Interviewer: The target is a bacterial Nudix hydrolase domain-containing protein.

Target sequence: MKSYIQTLREKIGTSLLLCPSVAAAILDSDGRILLQEKTSGEGWSLPAGAIEPGEMPAEALVREVMEETGYPVSIETILGVFGGKEFRHTYPNGDRVEYVVTLFRCRIIGCQTAITDGETKSLRYFSQAHMPPLGLPYPIALLFGDNSNGDRSSDAPSMPRR

Starting minibinder: DEEIDRLEDLFRSEVREIARLRRERERRGGSDEAAEEERIVARGFARYFARRLERARERGNPEYRRARRVFVRVMRREFRDPAIDRMLREIEQ

Here is the predicted structure of the unmutated complex.
Amino acid sequence: MKSYIQTLREKIGTSLLLCPSVAAAILDSDGRILLQEKTSGEGWSLPAGAIEPGEMPAEALVREVMEETGYPVSIETILGVFGGKEFRHTYPNGDRVEYVVTLFRCRIIGCQTAITDGETKSLRYFSQAHMPPLGLPYPIALLFGDNSNGDRSSDAPSMPRR
Amino acid sequence: DEEIDRLEDLFRSEVREIARLRRERERRGGSDEAAEEERIVARGFARYFARRLERARERGNPEYRRARRVFVRVMRREFRDPAIDRMLREIEQ
Repeated sequence: MKSYIQTLREKIGTSLLLCPSVAAAILDSDGRILLQEKTSGEGWSLPAGAIEPGEMPAEALVREVMEETGYPVSIETILGVFGGKEFRHTYPNGDRVEYVVTLFRCRIIGCQTAITDGETKSLRYFSQAHMPPLGLPYPIALLFGDNSNGDRSSDAPSMPRR
Repeated sequence: DEEIDRLEDLFRSEVREIARLRRERERRGGSDEAAEEERIVARGFARYFARRLERARERGNPEYRRARRVFVRVMRREFRDPAIDRMLREIEQ
């Protein structure tokens, strides 16, 4: 069965596609963030993926984290919404995408299961001081930040890097 | 089929754990926001297992119909949620 994106590509070819997406910021008790290492050699990234038709963004987030990390999670808050030309990617086959990413703070609520996503090589927690480069230009402090001082969560979206 | 058996075991274990956490929270007098969050988590897991089931169908797994019946039955038993019910009806087609 063809995915939603495959169906679109049959109609538009390699033209730029806006892709509604979600990403997860998951901290452990020591304040380190969970990243996944890609099997393609692209380095480290947040657990992330596309929203499928009929999914709420929060539902897509829970599904994607389970697929990529094997962890069941719950949503605490939205940290921001990111997009624009700094969130563009061209795949080797020429397909062009621009991600619109809703970034969630999440909490693990159960034991890890088997990872079923062939794109994930390994998982590791990183401290803010030892963050590797990420594939998309999220503000690093936001990933670790707690905006509880001002009693705010994610209502002030972070601007893409310029 | 070993892939299908593993999926069924995983599905049953994770669904029961989520339902258990929901019931514990409800006993403690959880808020409406907490109840909605737990429904969202359940819907996300349902989507995850439905995608795994679809991959088994695409690969021509001979146990696909049995696995689909188990998935639909357990999800209906464990959750009373309109979005999950709509998803299950679509899968049964």

Designer: Every structure and outcome here is predicted, and none comes from measurement.

Interviewer: What happens with binder glutamate 37 to alanine and arginine 47 to tyrosine?

Designer: A large predicted loss. In the binder's second helix, Glu37 lay against target Ser74, while Arg47 touched target Glu55 and hydrogen-bonded to the Gly54 backbone. The mutant has no reliable placement, so neither substitution can be singled out.

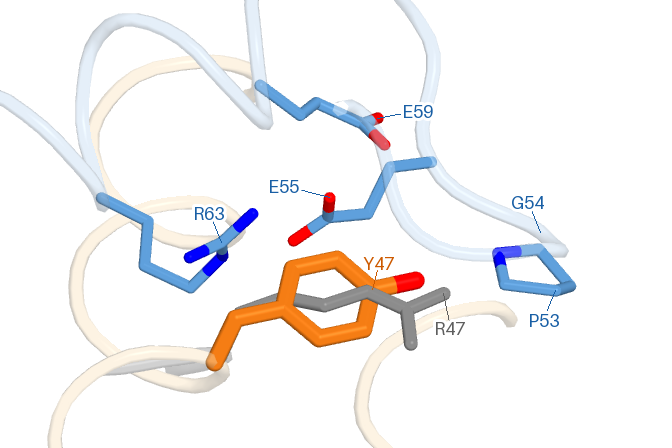
Arginine 47 to tyrosine near target Gly54 and Glu55, with old side chain gray, new orange and target residues blue. These views use one predicted model apiece and draw its polar contacts as dashes; the text follows the consensus of the predictions, so the two can differ.

Interviewer: And glutamate 37 to tyrosine with glutamate 54 to aspartate?

Designer: The predicted effect is negative. Binder Glu54, also in the second helix, rested on target Met1. Shortening it or adding bulk beside target Ser74 might hurt, but the pose is too uncertain to tell.

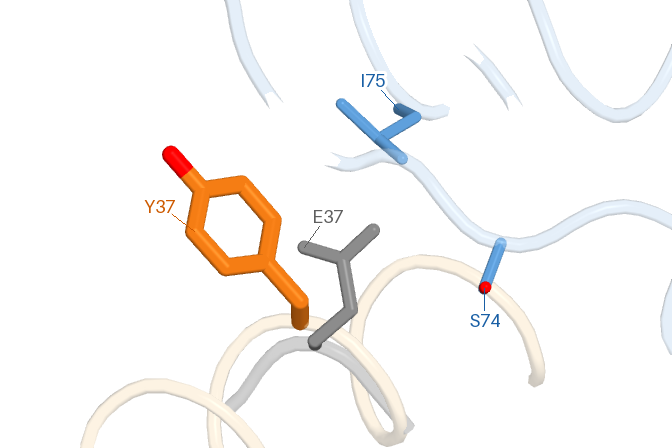
Glutamate 37 to tyrosine, with target Ser74 and Ile75.

Interviewer: In the first helix, phenylalanine 11 to isoleucine and glutamate 14 to valine?

Designer: A predicted gain, making this the parent sequence. Glu14 touched target Met66 and Thr113; neither new residue makes steady contact. However, binder Leu10 now reaches target Met66, and binder Glu17 reaches target Ile109. Removing a charge beside methionine may help the helix settle.

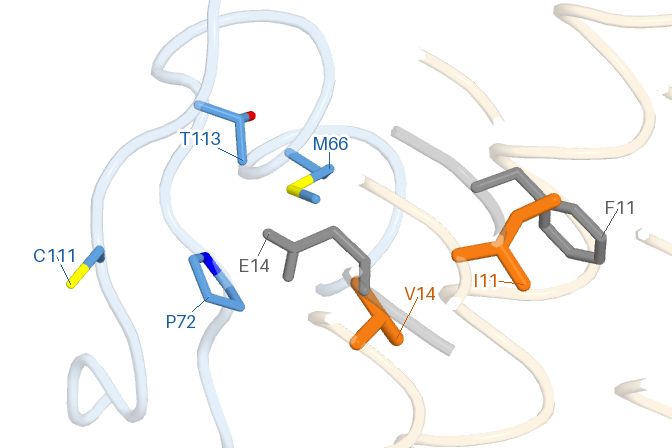
Glutamate 14 to valine and phenylalanine 11 to isoleucine, with target Met66, Pro72 and Thr113.

Interviewer: What about arginine 51 to lysine, in the second helix?

Designer: The prediction is essentially unchanged, so the parent sequence stays. Lysine keeps the salt bridge to target Glu67 and adds one to Glu52, but no longer packs against the like-charged Arg63 nearby. Either positive side chain seems to serve.

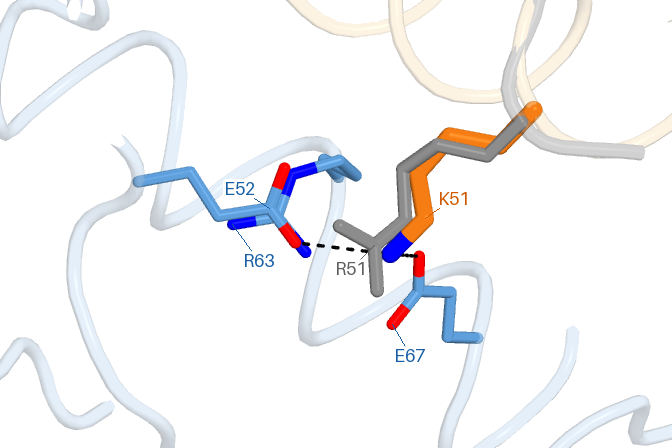
Arginine 51 to lysine, with target Glu52, Arg63 and Glu67.

Interviewer: Glutamate 3 to glutamine, alanine 46 to serine and phenylalanine 49 to valine?

Designer: Together they bring a predicted gain and are carried forward. Gln3, in the binder's opening loop, grazes target Ala114, where glutamate had no steady partner. The two second-helix positions hold no contact before or after, so the contacts explain little.

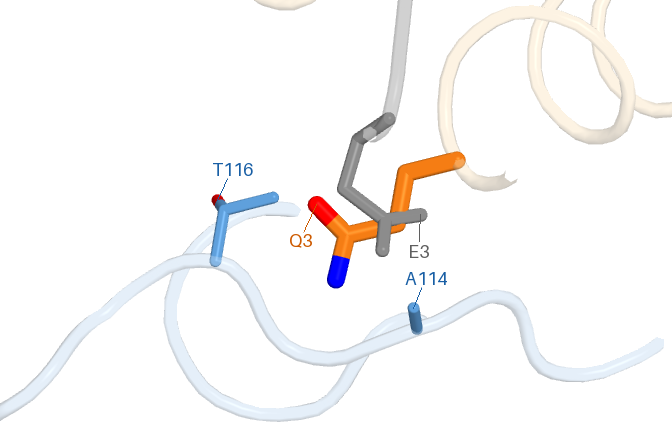
Glutamate 3 to glutamine, with target Ala114 and Thr116.

Interviewer: Arginine 43 to glutamate?

Designer: The predicted effect is strongly negative. From the second helix, Arg43 formed a salt bridge with target Glu59. Glutamate still touches that residue, but presumably turns attraction into repulsion.

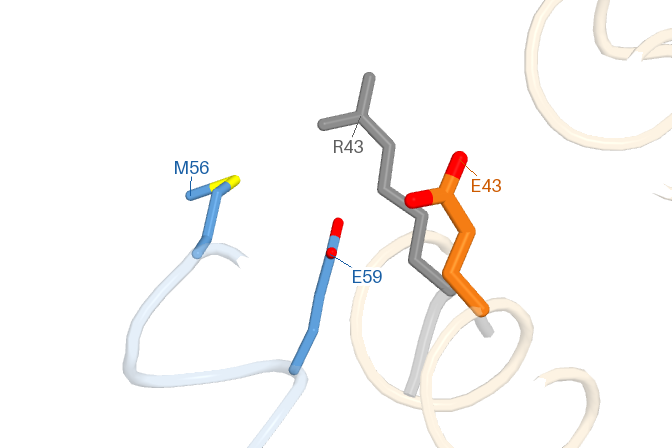
Arginine 43 to glutamate, with target Met56 and Glu59.

Interviewer: Glutamate 17 to arginine and glycine 44 to alanine, one in each helix?

Designer: This mutant shows a large predicted loss. Arg17 trades a faint touch on target Ile109 for Pro72 and a hydrogen bond to Thr113. Ala44 presses against target Glu59, Val62 and Arg63, which glycine only brushed. Meanwhile binder Leu10, Val14 and Val41 lose contacts, suggesting that added bulk at either site shifts the binder.

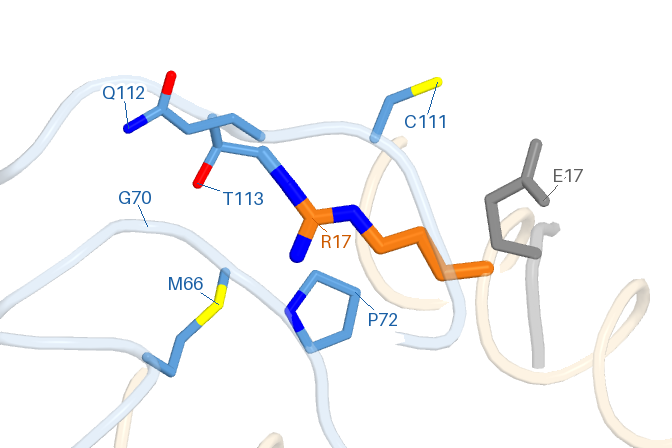
Glutamate 17 to arginine near target Pro72 and Thr113, with the old binder overlaid on the new pose.

Interviewer: Phenylalanine 45 to asparagine with arginine 47 to glutamate?

Designer: A large predicted loss, with no trustworthy pose. In the second helix, Phe45 covered target Met66, and Arg47 had a salt bridge with target Glu59. Losing hydrophobic cover and placing an acid among acids could each be costly.

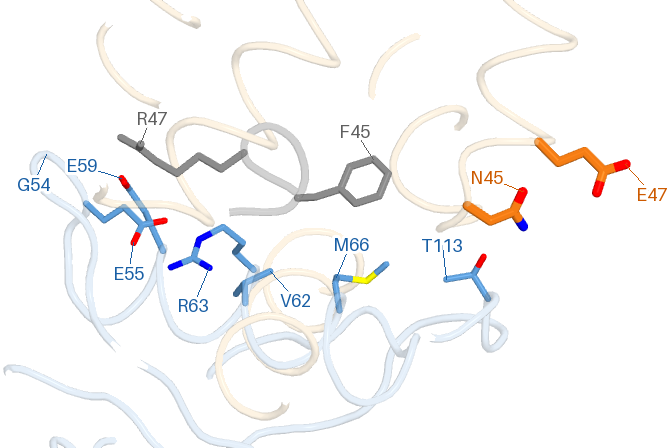
Arginine 47 to glutamate and phenylalanine 45 to asparagine, overlaid on the earlier pose, with target Glu55, Glu59 and Met66.

Interviewer: Leucine 10 to isoleucine, isoleucine 40 to phenylalanine and arginine 47 to glutamate?

Designer: The predicted effect is sharply negative, and the docking uncertain. Leu10 sat against target Met66 and Thr113, and second-helix Ile40 against target Ala58 and Glu59. Both mutants carrying Glu47 fare badly, which fits charge repulsion, though altered packing could also contribute.

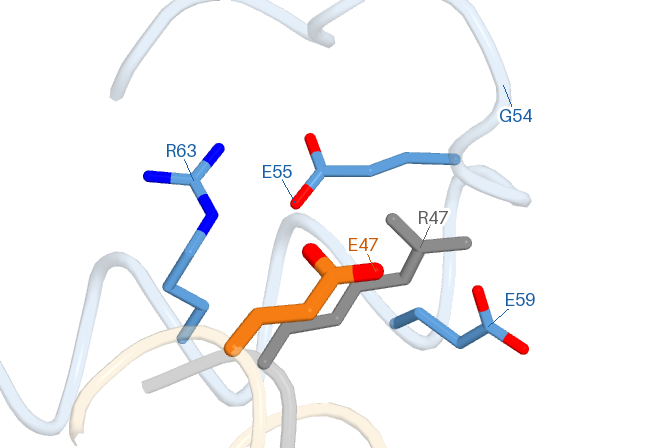
Arginine 47 to glutamate, with target Gly54, Glu55, Glu59 and Arg63.

Interviewer: Glutamate 17 to alanine?

Designer: A large predicted gain gives a new parent sequence. Alanine nestles against target Ile109, which glutamate only skimmed. A small, nonpolar, helix-friendly residue probably suits this hydrophobic neighbor better than a long charged one.

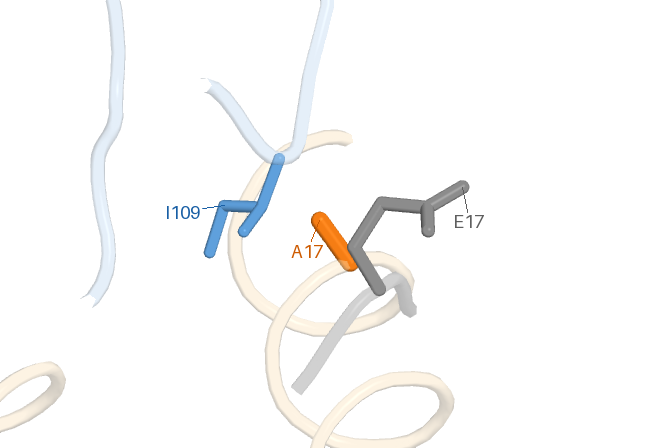
Glutamate 17 to alanine, with target Ile109.

Interviewer: Glutamate 36 to aspartate and arginine 43 to tryptophan, both in the second helix?

Designer: The predicted loss is large. Position 36 has no steady contact either way. Trp43 lies against target Met56 and Glu59 but cannot replace arginine's salt bridge. That fits the earlier result at 43, although aspartate might also weaken the helix.

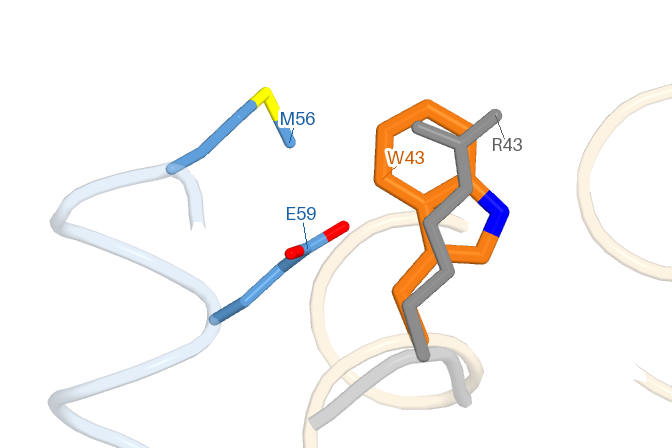
Arginine 43 to tryptophan, with target Met56 and Glu59.

Interviewer: Valine 41 to isoleucine with arginine 47 to tyrosine?

Designer: The predicted effect is positive, and both join the parent sequence. In the second helix, Ile41 keeps valine's contact with target Ser74 and extends to Ile109. Tyr47 gives up arginine's hydrogen bond and salt bridge, resting its ring on target Glu55, Glu59 and Arg63. Binder Gln3 and Ile4 also gain hydrogen bonds to target Gln112. Tyr47 appeared in the first mutant too, so its effect may depend on the accompanying residues.

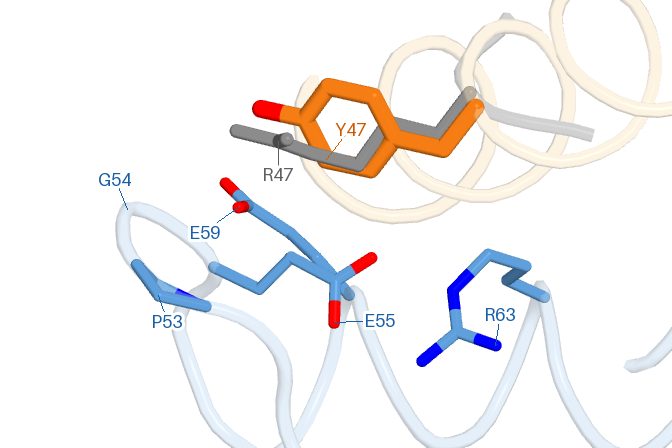
Arginine 47 to tyrosine, with target Glu55, Glu59 and Arg63.

Interviewer: Arginine 51 to valine and arginine 52 to glutamine?

Designer: They produce a large predicted loss. Val51 lacks the salt bridges to target Glu52 and Glu67, and the neighboring Gln52 hydrogen-bonds to target Thr116 instead of Thr113. The binder's opening loop also loses its bonds to target Gln112. Since lysine was tolerated at 51, lost charge is a plausible cause.

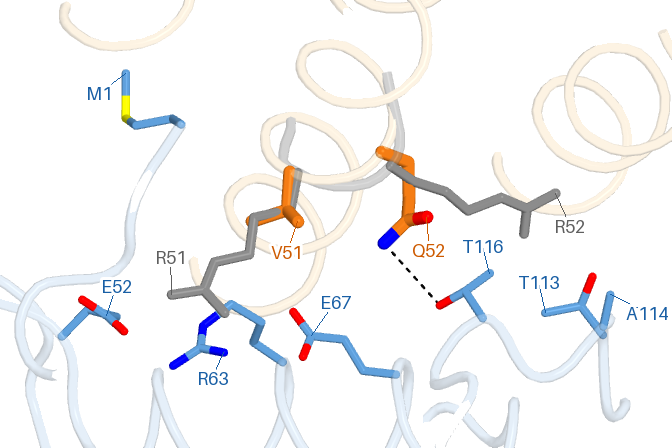
Arginine 51 to valine and arginine 52 to glutamine, with target Glu52, Glu67, Thr113 and Thr116.

Interviewer: Glutamate 37 to proline with isoleucine 40 to methionine?

Designer: The predicted effect is heavily negative. Pro37 drops glutamate's light contact with target Ser74 and Ile75, and proline can distort a helix. Met40 keeps target Ala58 but exchanges Glu59 for Met56. The loop's bonds to target Gln112 vanish here too.

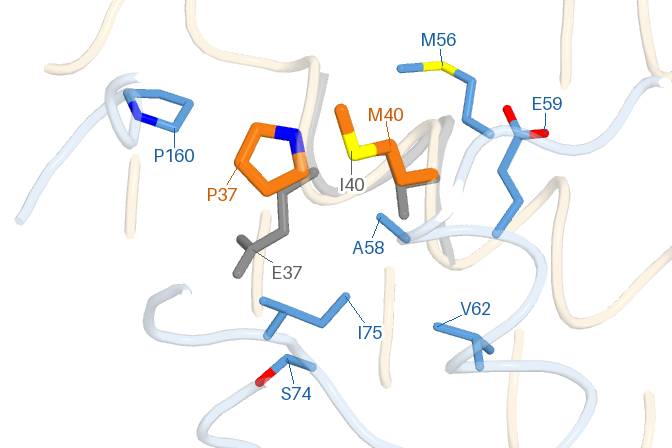
Isoleucine 40 to methionine and glutamate 37 to proline, with target Met56, Ala58, Glu59 and Ser74.

Interviewer: Glutamine 3 to glutamate and isoleucine 41 to leucine?

Designer: A large predicted loss. Glu3 loses glutamine's hydrogen bond to target Gln112, and binder Ile4 releases target Cys111, Gln112 and Thr113. Leu41 keeps target Ser74 but misses Ile109. Either the added charge or the different branching could be responsible.

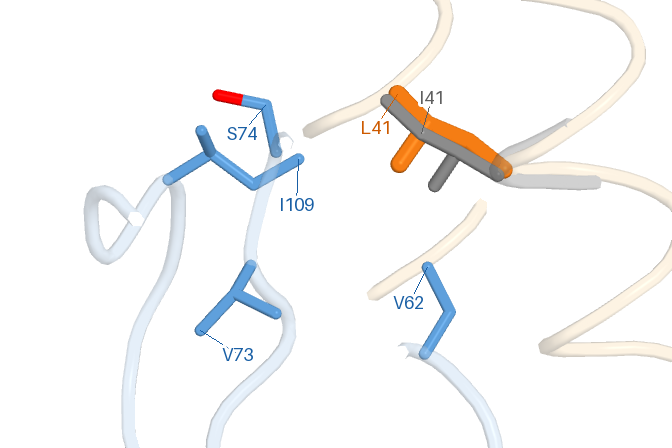
Isoleucine 41 to leucine, with target Ser74 and Ile109.

Interviewer: Which design is best overall?

Designer: The parent sequence that gained Ile41 and Tyr47, with a confidently modelled interface and a large predicted gain over the start: DEQIDRLEDLIRSVVRAIARLRRERERRGGSDEAAEEERIIARGFSYYVARRLERARERGNPEYRRARRVFVRVMRREFRDPAIDRMLREIEQ

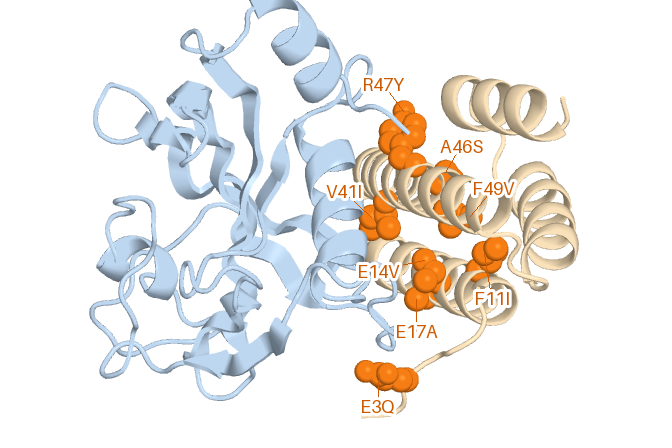
The final complex, with target pale blue, binder pale orange and side chains differing from the start as orange spheres.

Interviewer: What does this target want from a binder?

Designer: The predictions favor positive charge at binder 43, facing target Glu59, and at 51, facing target Glu52 and Glu67. They favor nonpolar packing too: binder Leu10 and Phe45 on target Met66, Val14 on Pro72, Ile40 on Ala58, and Ala17, Leu21 and Ile41 on Ile109. Binder Tyr47 and Tyr48 lie against the helix bearing target Arg63, while Gln3 and Ile4 hydrogen-bond to target Gln112.

They disfavor an acid at binder 43 and probably 47, and long charged residues at 17. Replacing Glu37, Ile40 or Gly44 also looks risky, though those substitutions only appear in combination with others.